Q: The target is a CheX-like chemotaxis phosphatase domain protein from Micrococcales: MTTLIAGDDVYAIAEELFTAMVDDEPGAVSQWFGDTPAWQVPVVAWVDLHGGWAGRASVTTERATADDLARALLQMGADEPVLEEDLHDAFGEVANVVGGNVKALLPTQGTLGLPQVADHDPGLPGSVLVTEVVLDWRGRPLVLRVRGAA

The starting design is a 93-residue minibinder: NKAAQKEKVRKDYSAFLERLVELQDENGTLSVKKALKLLNELIAKHDDTFAEIFQPAVDYLKKKGEKLDLKEFRELFKILRRAFSYYYFIVLR

Modelled complex:
Amino acid sequence: MTTLIAGDDVYAIAEELFTAMVDDEPGAVSQWFGDTPAWQVPVVAWVDLHGGWAGRASVTTERATADDLARALLQMGADEPVLEEDLHDAFGEVANVVGGNVKALLPTQGTLGLPQVADHDPGLPGSVLVTEVVLDWRGRPLVLRVRGAA
Amino acid sequence: NKAAQKEKVRKDYSAFLERLVELQDENGTLSVKKALKLLNELIAKHDDTFAEIFQPAVDYLKKKGEKLDLKEFRELFKILRRAFSYYYFIVLR
């Protein structure tokens, strides 16, 4: 069986994203070794992949963590409130980069849907989980998932 | 090679952002002329594709008065982030 989207691939995408855009140094993210993440105020960003291989790439984390990520991406102060529009823009862009790089790993042509941000993943009927990676960023978890059409 | 090109782009962009933040006064505002100068210096270090992808940031600045307020500065950062992300992760992939 050929797995075109392995956990190591998704981890490498995330590490480069955080190094290049968030923390500007290597080692910004690592593998999560804590308890299975449980969210109090979840936020999910995702993009759909269309065409030869249909699927979804998503990032889920705690709202406070997503706010800190937005602060880093937008050069905001540490205690500055993150408005919904700024959160959606910054956190959606994270999903966009992950999805674009996942798409680049596929042998087929396709398009990337616009990034969406919500308090839950609305589901992708008929899809199966292809890969899940849990990242440790600044001591807090983020879950990356790739789902594909069955 | 691609790895060296990606590293140069990343370092130049990071340095540009640091200088752009340094232009802010205590209220978070900054000179449009100085910001545009820094952006044009960044663009000049890279290829025509880079210039095309960063053109929306140039256009945004050209539509402003003498200073950007904090809200406008953050809109500029959103435009810059999208341009860098596309060039770095898609063009140089």

How does it sit?

A: Binder helix 4 lies across target residues including Met21, Leu73 and Leu74, its basic side chains meeting nearby acids. Helix 1 reaches target Glu16, Ala20 and Asp24. All structures and outcomes here are computed, with no experimental confirmation.

Q: Binder Tyr88, on helix 4, hydrogen-bonds to target Glu16 and rests against it and Ala20. Does Y88S favour binding or disfavour it?

A: The prediction disfavours it, so the start remains our reference, the best design so far. The variant cannot be placed reliably, but serine is probably too short to replace the ring.

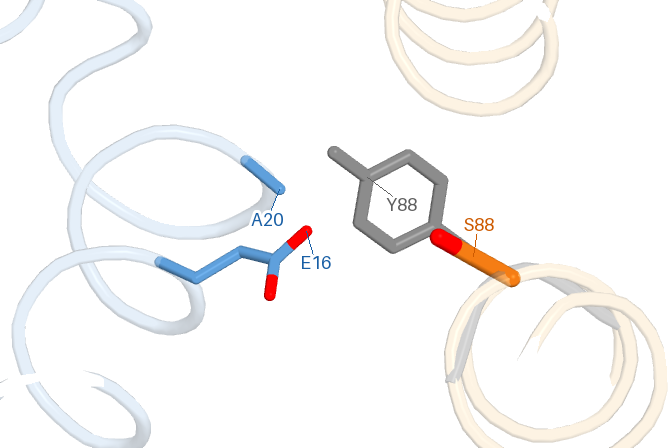
Y88S overlaid on the earlier pose near target Glu16 and Ala20, with the old side chain gray, the new orange and target residues blue. Dashes in these pictures mark polar contacts in a single prediction; the discussion ignores those that don't recur across predictions.

Q: Binder Arg81, on helix 4, touches target Met21, Leu73 and Glu93 and pairs with Asp89. Does the R81H variant bind more poorly?

A: No, it is predicted to bind far more strongly and becomes the reference. Histidine keeps the target Met21 and Leu73 contacts and hydrogen-bonds to the Leu73 backbone. This partly nonpolar site may prefer an uncharged residue.

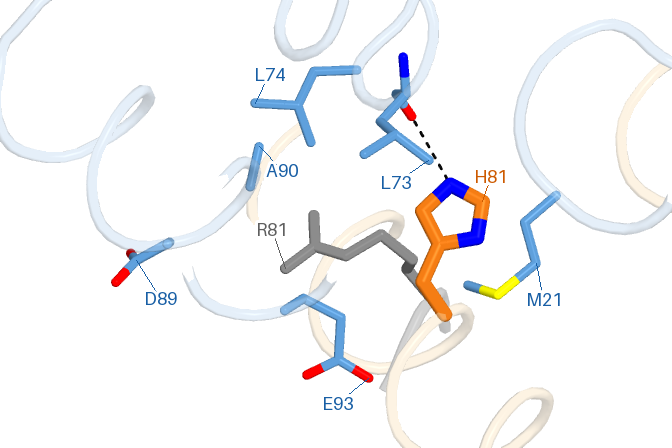
R81H among target Met21, Leu73, Asp89 and Glu93.

Q: Binder Tyr13, on helix 1, has no consistent target contact. Does Y13R improve binding, or is it a liability?

A: It is a predicted liability and is dropped. Arginine hydrogen-bonds to the backbone of target Ala20 and Met21, but binder His81 loses its contact with Met21, suggesting that the two compete.

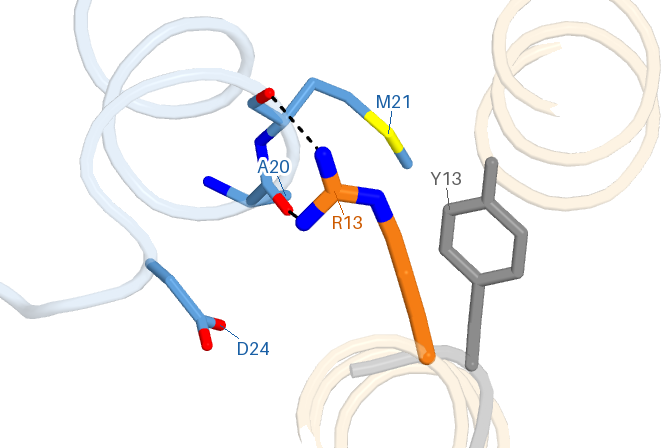
Y13R beside target Ala20, Met21 and Asp24.

Q: Binder His81 lies against target Met21 and Leu73. Does H81M reduce affinity?

A: No, predicted affinity increases, and this becomes the reference. Methionine gives up the backbone hydrogen bond and fits among target Leu73, Leu74, Ala90 and Glu93. A flexible, nonpolar chain probably fills that space better.

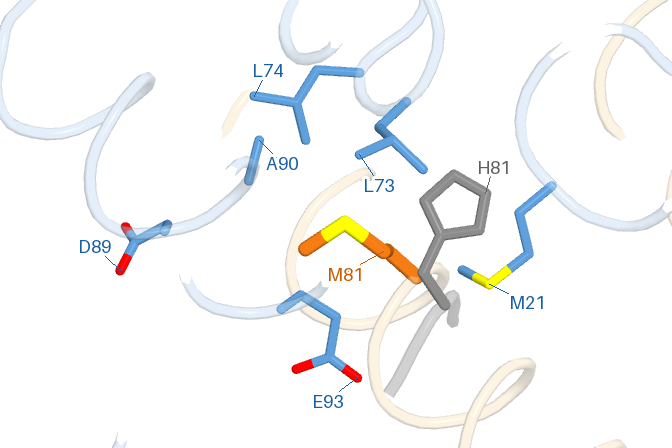
H81M among target Leu73, Leu74, Ala90 and Glu93.

Q: Arg93, the binder's last residue, touches target Ala104. Does binding go down after R93Q?

A: No, modelled binding stays level, and arginine is retained. Glutamine makes the same contact, so the charge seems unimportant.

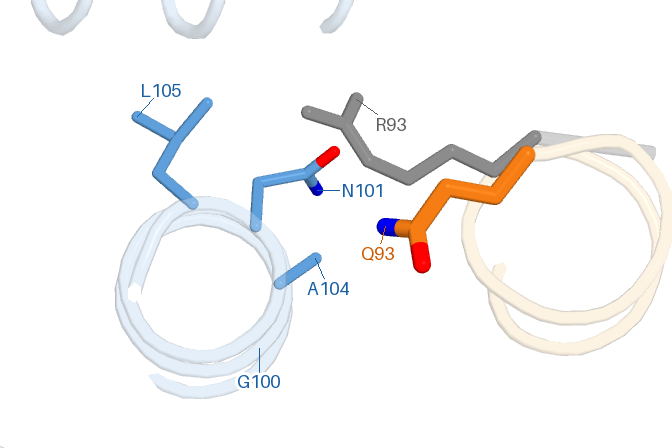
R93Q near target Asn101 and Ala104.

Q: Binder Phe89, on helix 4, nestles against target Glu16, Leu17, Met21 and Val97. Is binding gained or reduced with F89V?

A: Greatly reduced in the prediction, so phenylalanine stays. Valine reaches only target Val97, presumably leaving much of this hydrophobic patch uncovered.

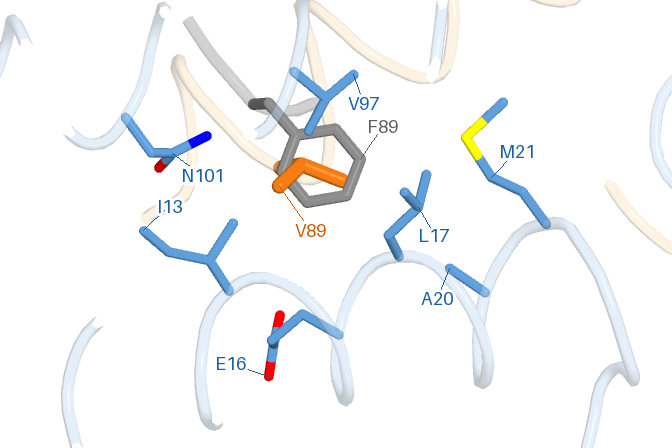
F89V among target Glu16, Leu17, Met21 and Val97.

Q: Binder Arg82, on helix 4, forms a salt bridge with target Asp89. Does R82E favour binding or disfavour it?

A: It is predicted to disfavour it and is not kept. The bridge disappears and glutamate sits near target Glu93, where the negative charges probably repel.

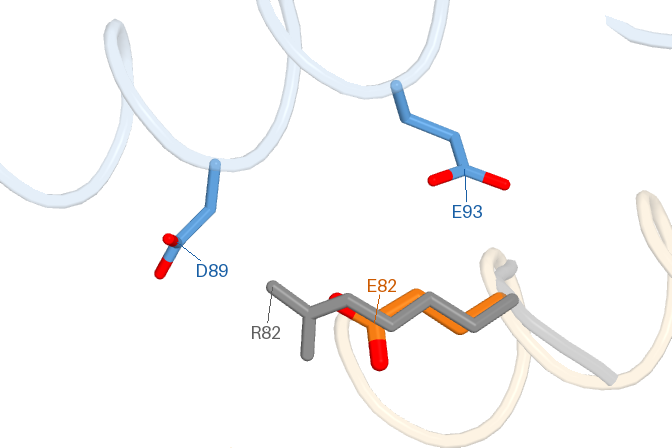
R82E beside target Asp89 and Glu93.

Q: Binder Arg10, on helix 1, touches target Ala20 and forms a salt bridge with Asp24. Is R10Q a poorer binder than the reference?

A: No, computed binding is comparable, and the reference stands. Glutamine still touches target Ala20 and hydrogen-bonds to Asp24, which may compensate for the lost bridge.

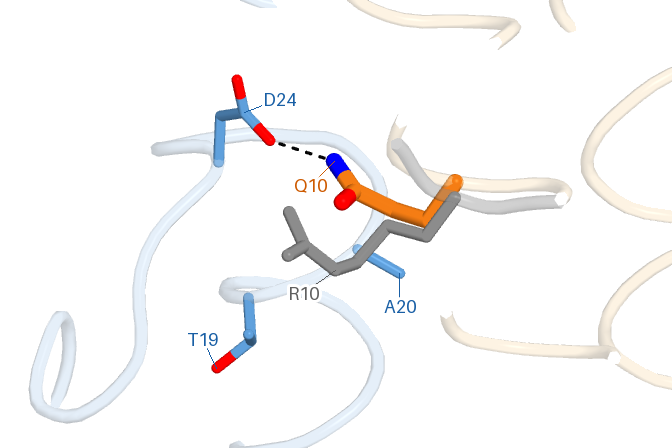
R10Q near target Thr19, Ala20 and Asp24.

Q: Binder Tyr13 still has no consistent target contact. With Met81 now in the binder, is Y13R an improvement or a liability?

A: It improves predicted binding and joins the reference. Arginine again bonds to the backbone of target Ala20 and Met21 and leans on Met21, while binder Phe84 loses contact with both. Only binder position 81 differs from the earlier Y13R variant. Unlike histidine, methionine there does not rely on target Met21, which may leave room for arginine.

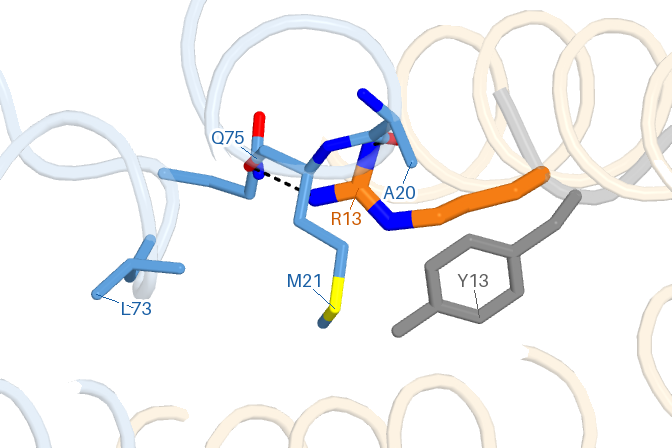
Y13R near target Ala20, Met21, Leu73 and Gln75.

Q: Binder Ser14, on helix 1, hydrogen-bonds to target Asp24. Does binding fall after S14K?

A: No, it is expected to hold level, and serine stays. Lysine rests against target Asp24 without forming a salt bridge, apparently an even trade.

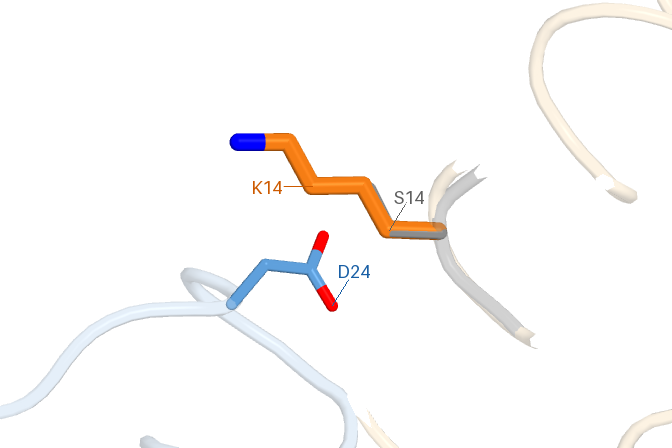
S14K beside target Asp24.

Q: Binder Lys63, on helix 3, and Leu70 and Phe73, on helix 4, make no lasting target contacts. Is binding gained or reduced with K63S, L70K and F73V together?

A: Gained, by the prediction, and all three mutations carry forward. Lys70 forms a salt bridge with target Glu80, while the other two remain off the interface. That bridge is a plausible cause, but no variant isolates it.

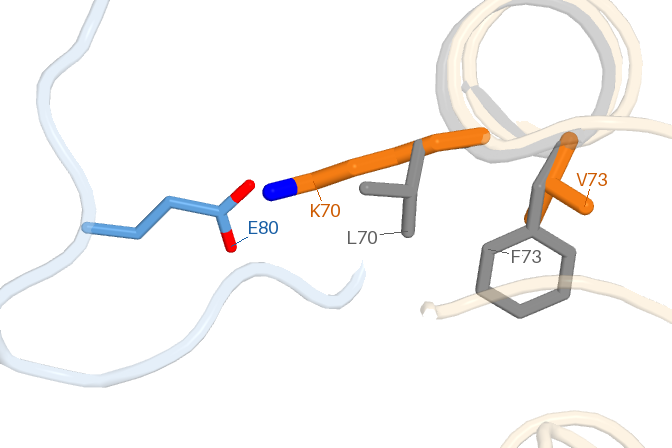
L70K and F73V with target Glu80.

Q: Binder Phe77, on helix 4, lies against target Leu74 and Gln75. Does F77M favour binding or disfavour it?

A: Neither, the prediction suggests, so the reference is unchanged. Methionine touches the same residues, and either large nonpolar side chain seems to serve.

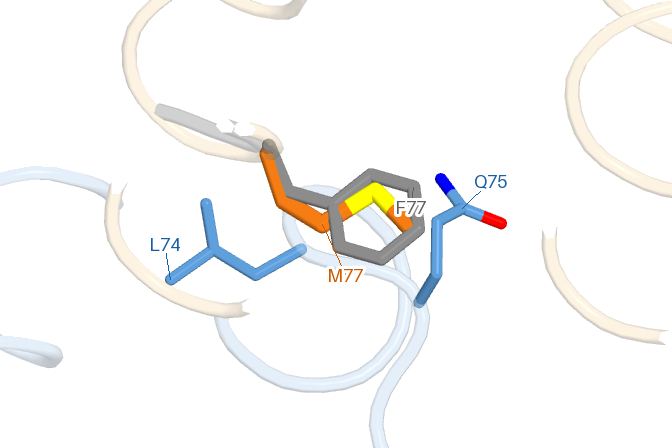
F77M beside target Leu74 and Gln75.

Q: Binder Arg13 engages target Ala20, Met21 and Asp24; binder Arg82 pairs with target Asp89; and binder Tyr88 meets target Glu16 and Ala20. Does combining R13I, R82N and Y88V weaken binding?

A: Yes, predicted binding is far weaker, and none is kept. Ile13 and Val88 lose their hold on the target, and Asn82 only grazes target Glu93. Binder Phe84 and Phe89 pick up contacts, apparently too little to offset the lost polar bonds. The blame cannot be assigned to any one mutation.

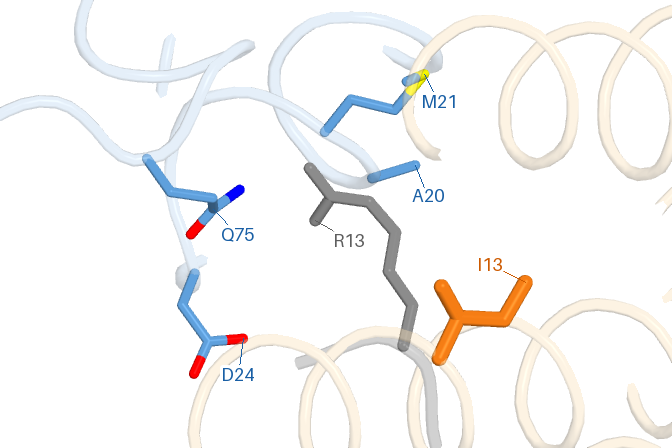
R13I near target Ala20, Met21 and Asp24.

Q: Binder Arg10 now touches target Thr19 and Ala20 and hydrogen-bonds to the Asp24 backbone. Does R10L reduce affinity?

A: No, computed affinity seems steady, and arginine stays. Leucine keeps only the target Ala20 contact. Together with R10Q, this suggests that the position needs neither a charge nor a hydrogen bond.

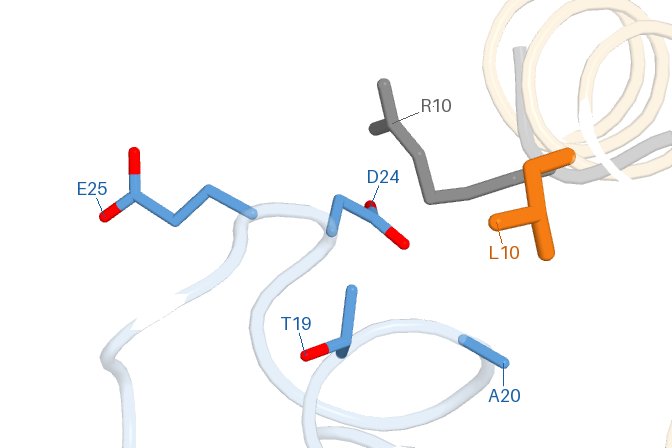
R10L near target Thr19, Ala20 and Asp24.

Q: Binder Arg74, on helix 4, lies along target Leu74 and Met76 and forms salt bridges with Glu80 and Asp86. Does binding go down after R74Y?

A: Yes, predicted binding drops sharply, and the mutation is discarded. No dependable bound arrangement emerges, so the new contacts are unknown. Tyrosine probably cannot replace a positive charge between two acids.

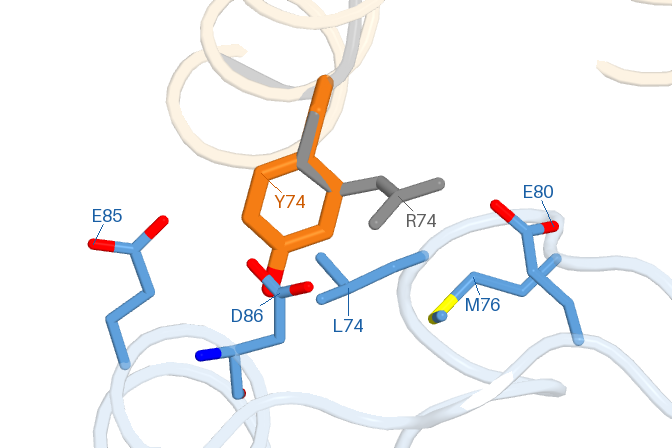
R74Y overlaid on the earlier pose near target Leu74, Met76, Glu80 and Asp86.

Q: Which design ranks best overall?

A: The one carrying Y13R, K63S, L70K, F73V and R81M. It has a confidently modelled interface and is predicted to bind far better than the start.

Its sequence is: NKAAQKEKVRKDRSAFLERLVELQDENGTLSVKKALKLLNELIAKHDDTFAEIFQPAVDYLKSKGEKLDKKEVRELFKILMRAFSYYYFIVLR

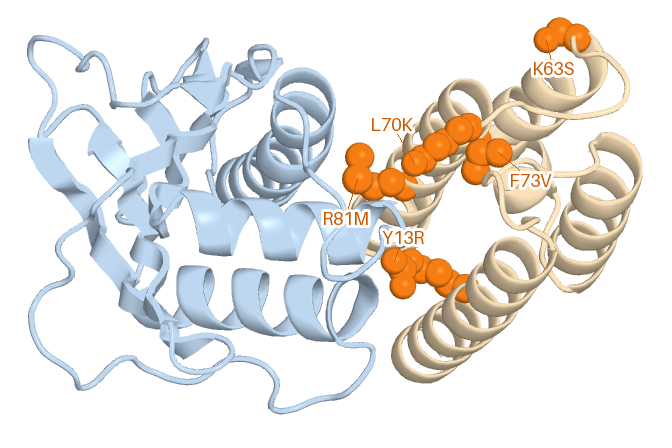
The final complex, with the target pale blue, the binder pale orange and side chains that differ from the start as orange spheres.

Q: What does this target want from a binder?

A: The predictions favour nonpolar packing bordered by positive charges. On binder helix 4, that means methionine at 81, a large ring at 89 and tyrosine at 88. Binder Arg74 and Arg82 match the target's acidic Glu80, Asp86 and Asp89, and binder Lys70 may add to this. On helix 1, arginine at 13 helps alongside Met81 but hurts alongside His81, so those positions are best judged together.

Binder positions 10, 14, 77 and 93 tolerate the replacements tried. The predictions argue against shrinking the rings at 88 and 89, putting an acid at 82, or trading the arginine at 74 for tyrosine.